# A nanobody against a RelE/ParE family toxin

The site on this Gemmataceae type II toxin-antitoxin system RelE/ParE family toxin is mostly helical, with leucines and phenylalanines lying among aspartates and glutamates. A binder must cover the nonpolar surface without stranding those carboxylates away from water. The structures and outcomes here come from computation, not from experiment.

Target: MAPERTIHKSEVATADLTELADHFLERAGPAVALRFLDAAEHAFEQLVAMPRIGAVLGLDELPYEDIRRWQIDGFGRLMILYREVADGVEVIRVLHAARDIPAVLRTVPA

Starting nanobody: QVQLVESGGGLVQAGGSLRLSCAASGSIANARTVGWYRQAPGKQRELVAAIYGDMPAMYADSVKGRFTLSRDNAKNTVYLQMNSLKPEDTAVYYCNVQKSSEYWGQGTQVTVSS

Backbone model:
């Protein structure tokens, strides 16, 4: 059988998802929080199926050259920062598009 | 393909407690979502509590602190512990499980008298 492709979520990305779900739970209730989580999971499935579907972020600075971004359907202000890896994709962050992306990336542990 | 059967409903005085059970005819270990909805007469069905994947349970504001959602994958059962019940909690409670398809129970009546 062909090797399965895998979603790898960093610890920071997992924390991002929890924080966003808590935000939606507080602001809009559990139905919206569930819709967000389901939409995020669907987006992760899209990335595993097509790792290069997201646009390259466009930072000319190592180690960020290979980072791509992808929107979460139905939550257009939220983006996934990820990269292609040998056996799938690595989700680096899930965050609001208005954030200072270079600054946020510098806070992710190496 | 999964059948859900709720039990544990009934009549209870305000301030009392009930524990709802939802027995599934198949595995719920790989369910994306397990939870409970309720529908009062003349109102739309509303989400009460849900567990998504391995995340902590989420609750509607109206029940937070009073209700506790849990599940036992070995018994294929979902539970809703309802404490400090109020007349406003009177409704038919429905179990919901989402896998590749969405499954619903037939509901169990909870009536809270003042």
């Amino acid at each position: 059988m062909a090797p399965e492709r895998t979603i790898h979520k960093s610890e920071v990305a997992t924390a991002d998802l929890t924080e966003l779900a808590d935000h939606f739970l507080e602001r809009a209730g559990p139905a919206v929080a569930l819709r967000f989580l389901d939409a995020a999971e669907h987006a992760f499935e899209q990335l595993v199926a097509m790792p290069r579907i997201g646009a390259v972020l466009g930072l000319d600075e190592l180690p960020y050259e290979d980072i791509r971004r992808w929107q979460i359907d139905g939550f257009g202000r939220l983006m996934i920062l990820y990269r292609e890896v040998a056996d799938g994709v690595e989700v680096i962050r899930v965050l609001h598009a208005a954030r200072d992306i270079p600054a946020v990336l510098r806070t992710v542990p190496a | 393909q999964v059948q859900l059967v709720e039990s544990g409903g009934g009549l209870v005085q305000a301030g009392g407690s009930l524990r709802l059970s939802c027995a599934a005819s198949g595995s719920i270990a790989n369910a994306r979502t397990v939870g409970w909805y309720r529908q009062a007469p003349g109102k739309q069905r509303e989400l009460v509590a849900a567990i998504y994947g391995d995340m902590p349970a989420m609750y509607a504001d109206s029940v937070k602190g009073r209700f506790t959602l849990s599940r036992d994958n070995a018994k294929n059962t979902v539970y809703l512990q309802m404490n400090s019940l109020k007349p406003e909690d009177t409704a038919v409670y429905y179990c919901n499980v989402q896998k590749s398809s969405e499954y619903w129970g037939q509901g169990t009546q909870v009536t809270v008298s003042s």

Numbering runs sequentially along each chain and follows no antibody scheme. Each mutant is built on, and compared with, the best design so far, called the template.

## CDR1, CDR2 and the helical face

Once arginine 32 to lysine, tyrosine 52 to methionine and tyrosine 59 to asparagine are made, the predicted interaction is severely undermined. In the template, Arg32 pairs with the target's Glu45, while Tyr52 lies against its Leu34 and Leu37 and hydrogen-bonds to the Leu37 backbone. The mutant has no reliable placement, so the cause stays open.

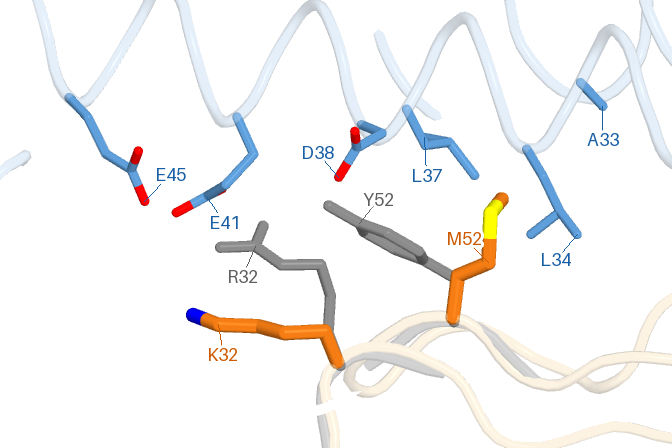
Tyrosine 52 to methionine and arginine 32 to lysine, overlaid on the template pose near target Leu34, Leu37 and Glu45, with old side chains gray, new ones orange and target residues blue. Dashes in these pictures mark polar contacts in a single prediction; the discussion ignores those that don't recur across predictions.

With alanine 31 to valine, the nanobody is predicted to bind about as tightly as before. Neither side chain makes lasting contact with the target, and the template stays.

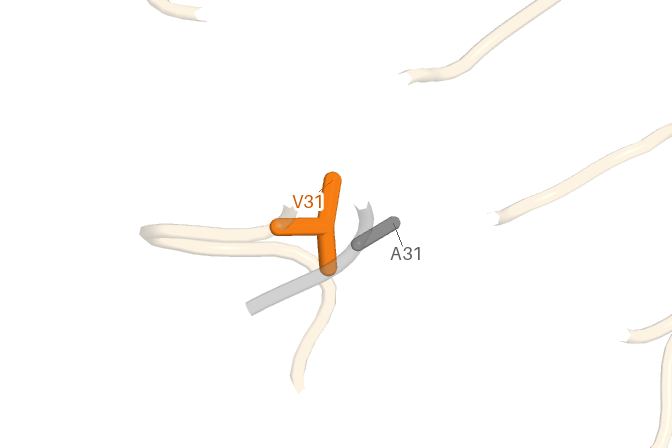
Alanine 31 to valine, with no target residue close enough to draw.

For alanine 31 to valine, glycine 53 to arginine and glutamine 98 to arginine, computed affinity improves. Two previously idle positions form salt bridges, Arg53 with the target's Glu41 and CDR3's Arg98 with its Asp38, and Tyr52 gains a hydrogen bond to that same Glu41. Since Val31 alone changes little, the arginines probably supply the gain. This becomes the template.

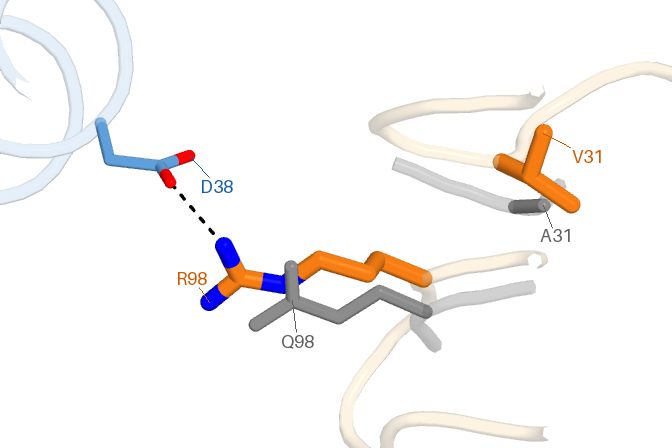
Glutamine 98 to arginine and alanine 31 to valine, with target Asp38.

## Position 59 and the contacts with the acids

When tyrosine 59 to isoleucine is introduced, modelled binding declines. Both residues only graze the target, but elsewhere Arg32 trades the target's Glu45 for Asp38, and Thr33 leaves its Leu34. The cost may therefore be indirect.

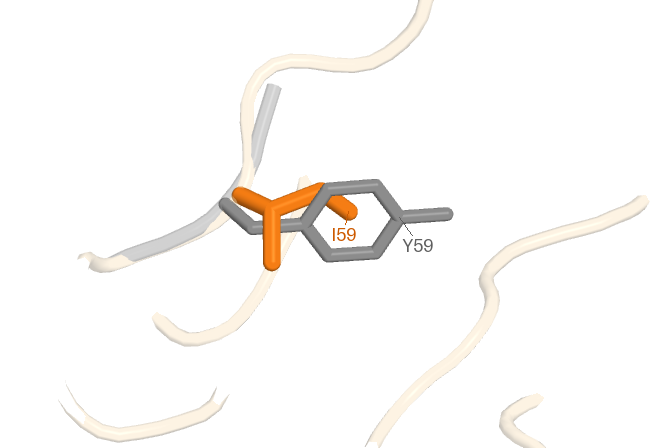
Tyrosine 59 to isoleucine, with the template overlaid on the new pose and no target residue within drawing range.

The mutant with arginine 32 to tyrosine and methionine 55 to asparagine is a far weaker predicted binder, with no dependable pose. It removes the charge facing the target's Glu45 and puts a polar amide where Met55 covers the target's Thr18 and Leu37. Either could be costly.

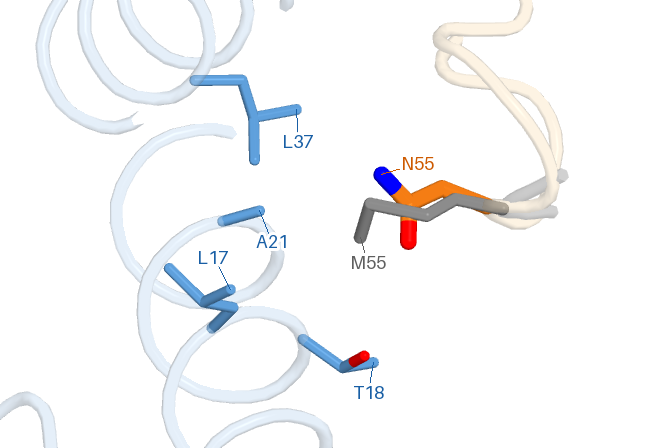
Methionine 55 to asparagine, overlaid on the template pose near target Leu17, Thr18 and Leu37.

With arginine 53 to glycine, the expected hold on the target is weaker. The salt bridge to the target's Glu41 disappears and nothing replaces it, which shows that Arg53 contributes in its own right.

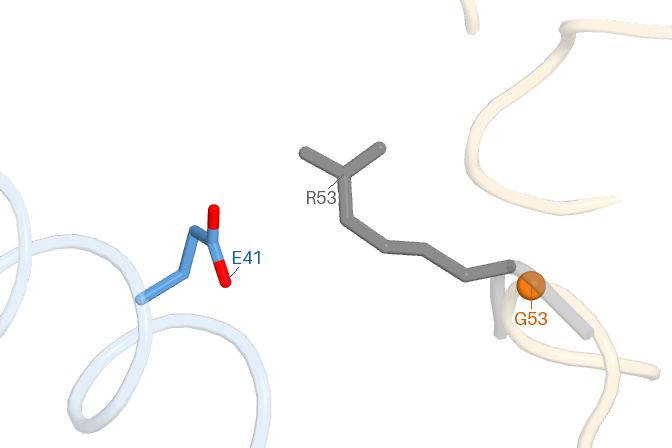
Arginine 53 to glycine, with target Glu41.

Once arginine 32 to asparagine and tyrosine 59 to leucine are made, the predicted interaction strengthens. Asn32 still touches the target's Glu41 but gives up the Glu45 salt bridge, and Leu59 only brushes its Pro30. Tyr52 moves from the target's Leu34 toward Glu41, and Met55 reaches its Leu17. These exchanges do not clearly explain the gain, but both mutations enter the template.

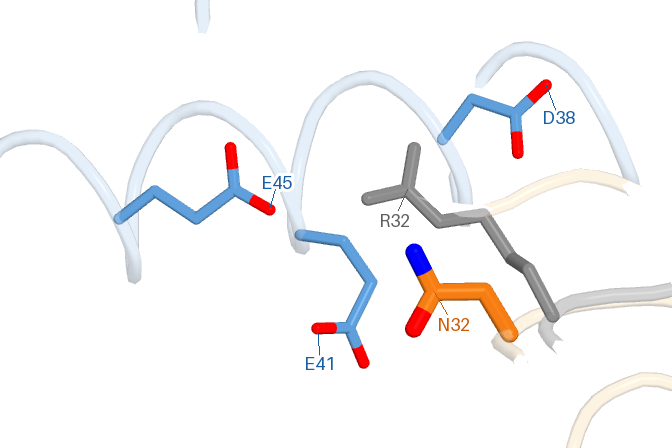
Arginine 32 to asparagine, with target Asp38, Glu41 and Glu45.

## CDR2 and its neighboring loops

With alanine 50 to threonine, tyrosine 52 to serine and leucine 59 to valine, the nanobody is predicted to bind far more loosely. In the template, Ala50 sits against the target's Leu34, and Tyr52 spans its Leu37 and Glu41. The mutant's position is too uncertain to tell which change disturbs this.

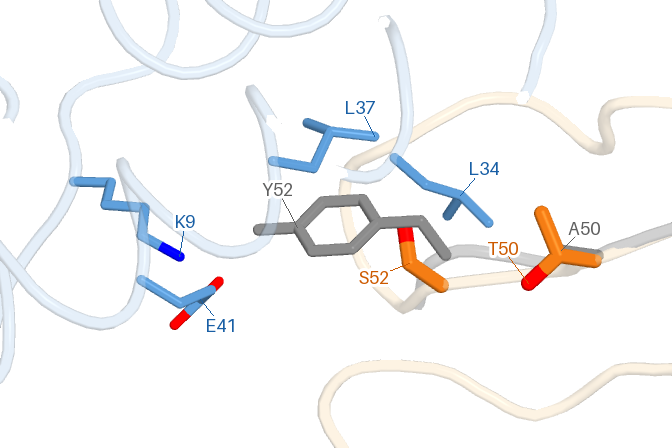
Tyrosine 52 to serine and alanine 50 to threonine, overlaid on the template pose near target Leu34, Leu37 and Glu41.

For methionine 58 to aspartate and leucine 59 to arginine, computed affinity worsens sharply. The nanobody adopts a different pose, in which Asp58 hardly meets the target and Arg59 finds no partner. Met58 covers the target's Leu25 and Leu34 in the template, a surface likely to suit a carboxylate poorly.

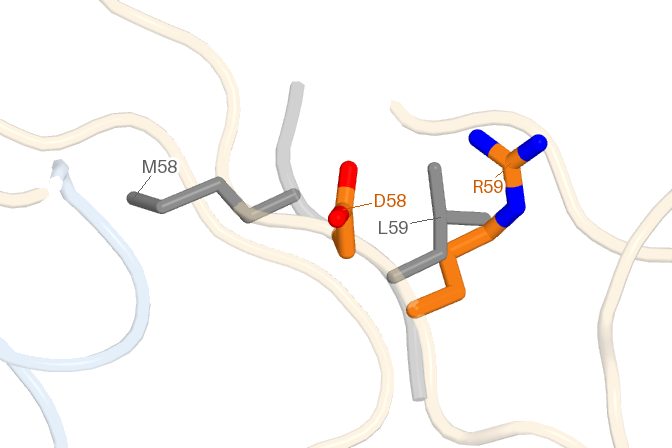
Methionine 58 to aspartate and leucine 59 to arginine, with the template overlaid on the new pose and no target residue within drawing range.

When tyrosine 52 to histidine, arginine 53 to tryptophan and arginine 98 to alanine are introduced, modelled binding declines steeply and no credible pose remains. The arginines that pair with the target's Glu41 and Asp38 are both gone, a plausible cause, though His52 may also matter.

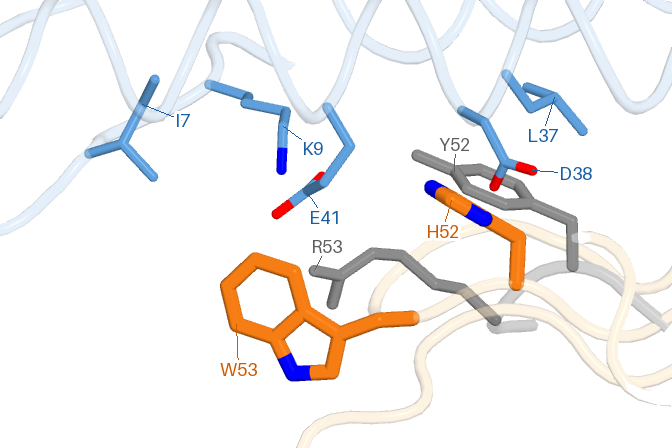
Tyrosine 52 to histidine and arginine 53 to tryptophan, with target Lys9, Leu37 and Glu41.

The mutant with asparagine 32 to aspartate, arginine 53 to aspartate and leucine 59 to lysine is a much weaker predicted binder and cannot be placed reliably. Both new carboxylates occupy positions that meet the target's Glu41 in the template, so repulsion is a reasonable inference.

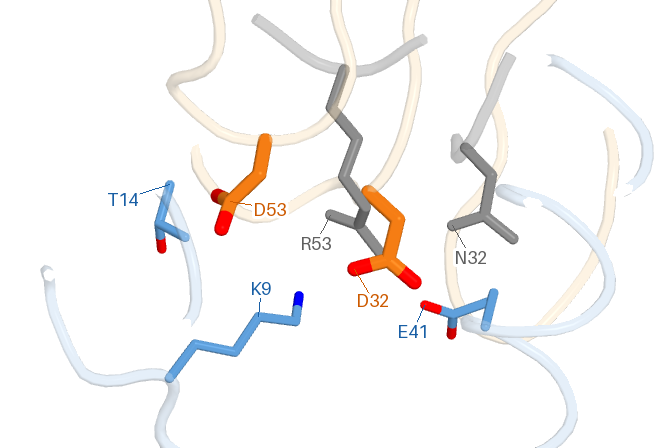
Asparagine 32 to aspartate and arginine 53 to aspartate, with target Lys9, Thr14 and Glu41.

With alanine 29 to serine, asparagine 32 to lysine and threonine 33 to serine, the expected hold is stronger. Lys32 forms a salt bridge with the target's Asp38, while neither serine makes steady contact. Thr33's contact with the target's Leu34 is lost, but Tyr52 returns to that leucine, and Arg53 no longer sits close to the target's like-charged Lys9. Better charge matching may explain the gain, and all three mutations are kept.

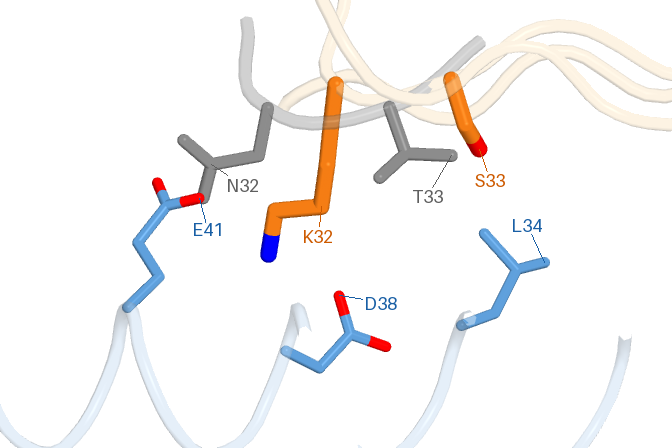
Asparagine 32 to lysine and threonine 33 to serine, with target Leu34, Asp38 and Glu41.

## CDR2 from position 51 to position 59

Once tyrosine 52 to glycine is made, the predicted interaction strengthens. The ring's packing on the target's Leu34 and Leu37 goes, along with its hydrogen bonds, and the pose shifts. Arg53 adds a backbone hydrogen bond to the target's Glu41 and a salt bridge to its Glu45, while framework Leu47 takes over from Met58 on the target's Leu25. Glycine may give the loop room or flexibility to reseat, which the earlier methionine, serine and histidine, all accompanied by other mutations, may not offer. This becomes the template.

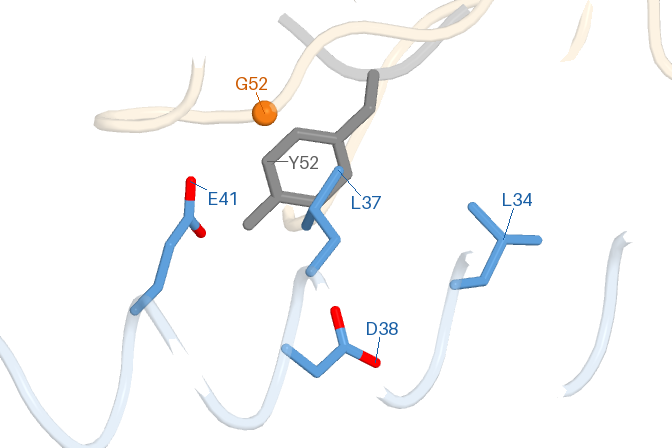
Tyrosine 52 to glycine, with target Leu34, Leu37 and Glu41.

With isoleucine 51 to leucine, arginine 53 to threonine and leucine 59 to aspartate, the nanobody is predicted to bind far more loosely, without a settled pose. Threonine cannot replace Arg53's salt bridges to the target's Glu41 and Glu45. Asp59 also puts an acid where the binder's backbone hydrogen-bonds to the target's Asp22.

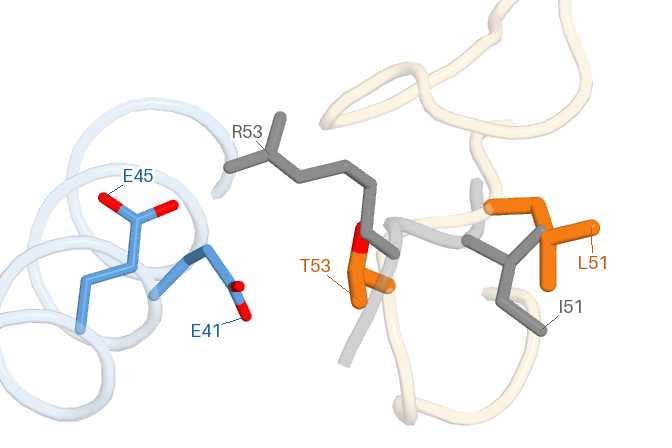
Arginine 53 to threonine and isoleucine 51 to leucine, with target Glu41 and Glu45.

For glycine 52 to valine, proline 56 to leucine and methionine 58 to valine, computed affinity falls sharply and the placement is uncertain. In the template, Pro56 rests on the target's Thr14, Leu17 and Thr18, and Met58 on its Ala21, Ala33 and Leu37. The replacements are all nonpolar, so shape or loop geometry is probably at issue.

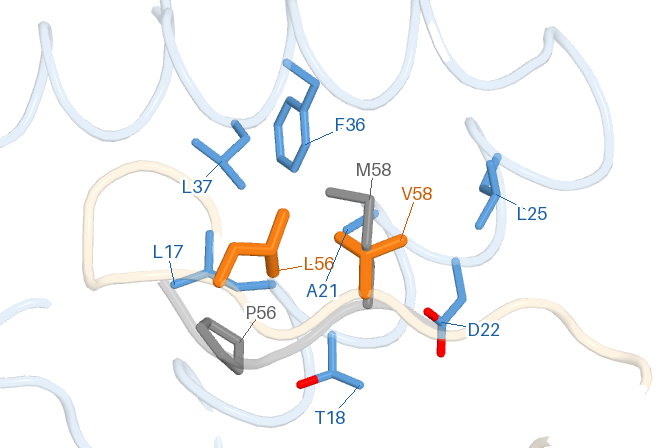
Proline 56 to leucine and methionine 58 to valine, overlaid on the template pose near target Leu17, Thr18, Ala21 and Leu37.

When arginine 53 to glycine is introduced into this template, modelled binding declines steeply. The links to the target's Glu41 and Glu45 vanish, and Met55 leaves its Phe36. A new salt bridge from Asp54 to the target's Lys9 does not compensate. The penalty is larger than before, consistent with Arg53's wider role in this pose.

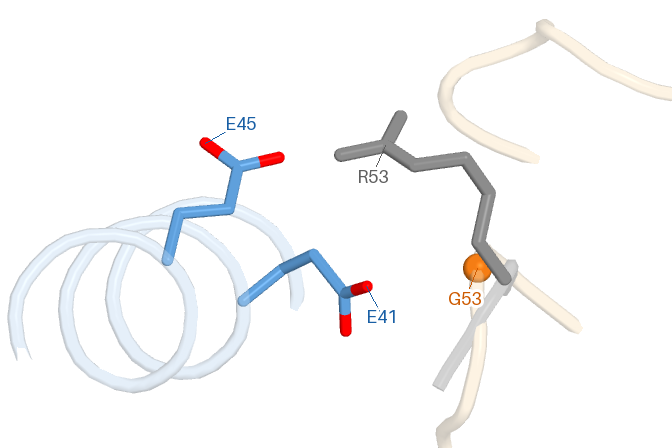
Arginine 53 to glycine, with target Glu41 and Glu45.

The mutant with methionine 55 to aspartate and alanine 57 to phenylalanine is a far weaker predicted binder. In the template, Met55 nestles among the target's Leu17, Phe36, Leu37, Ala40 and Phe44, whereas Asp55 only skims its Thr14 and Thr18. Phe57 gains contact with that Thr18, but Arg53 loses its salt bridge to the target's Glu41. Vacating the nonpolar pocket is the likeliest cost.

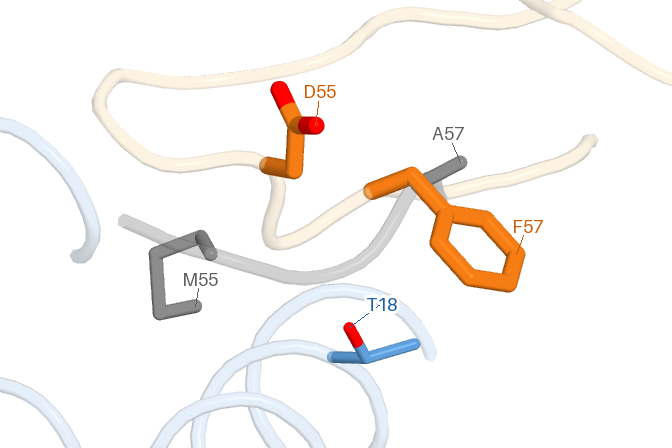
Methionine 55 to aspartate and alanine 57 to phenylalanine, with the template overlaid on the new pose beside target Thr18.

With methionine 55 to leucine, leucine 59 to isoleucine and arginine 98 to glutamine, the expected hold is much weaker, and no trustworthy pose emerges. Branched leucine may fit the pocket less well than flexible methionine, and glutamine lacks the charge to pair with the target's Asp38. Ile59 is also suspect, given its earlier result alone.

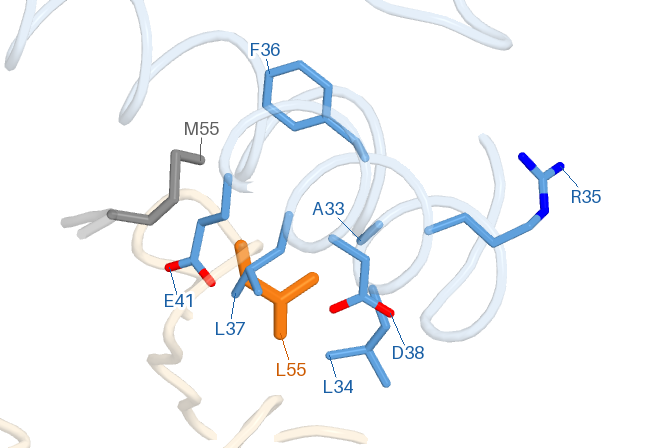
Methionine 55 to leucine, overlaid on the template pose near target Phe36, Leu37 and Glu41.

Once glycine 52 to tyrosine, arginine 53 to glycine and leucine 59 to tyrosine are made, the predicted interaction is greatly undermined. These restore the starting residues, and Tyr52 regains the target's Leu34 and Leu37 as the pose shifts. However, position 53 loses its acidic partners, Asp54 loses its backbone hydrogen bonds to the target's Lys9 and Glu41, and Met55 leaves the target's Phe36.

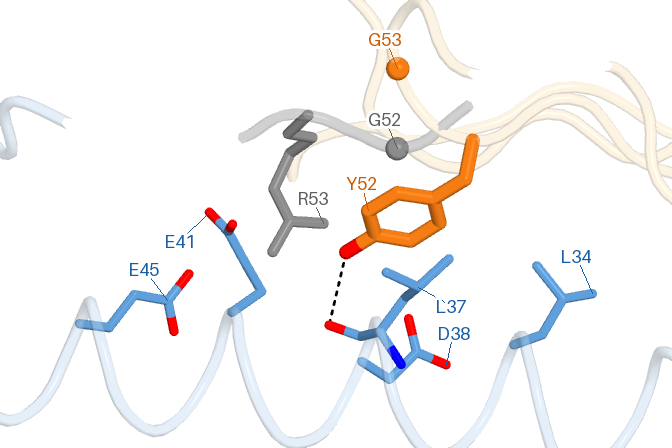
Glycine 52 to tyrosine and arginine 53 to glycine, with target Leu34, Leu37, Glu41 and Glu45.

## The resulting interface

The best design is the template produced by tyrosine 52 to glycine. It also carries Ser29, Val31, Lys32, Ser33, Arg53, Leu59 and Arg98. Its interface is modelled with confidence, and it is predicted to bind far better than the starting nanobody.

Final sequence: QVQLVESGGGLVQAGGSLRLSCAASGSISNVKSVGWYRQAPGKQRELVAAIGRDMPAMLADSVKGRFTLSRDNAKNTVYLQMNSLKPEDTAVYYCNVRKSSEYWGQGTQVTVSS

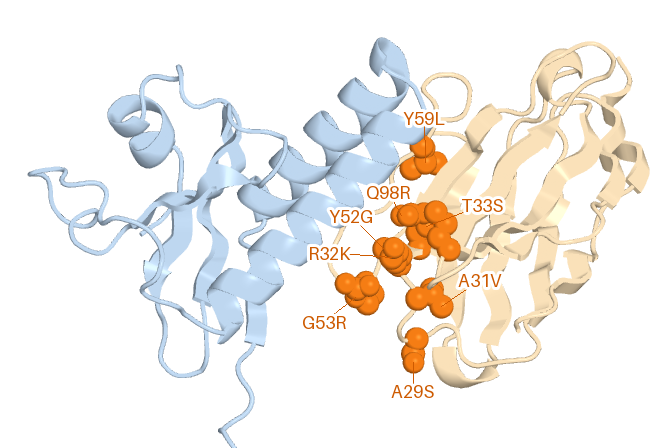
The final complex, with the target pale blue, the binder pale orange and side chains that differ from the start as orange spheres.

The predictions favor a nonpolar CDR2 core flanked by positive charge. Binder Met55 fills the pocket around the target's Leu17, Phe36, Leu37 and Phe44, with Pro56, Met58 and framework Leu47 covering the adjoining helical surface. Arg53 meets the target's Glu41 and Glu45, Arg98 its Asp38, and framework Lys64 its Asp22.

Single mutations give the firmest guidance: arginine at binder position 53, and glycine over tyrosine at 52, despite the ring's good contacts. Combined mutations argue more tentatively against acids at 32, 53, 55 and 58, against removing Arg98, and against reshaping Met55, Pro56 or Met58, even with other nonpolar residues. At 59, the predictions support keeping leucine and avoiding isoleucine.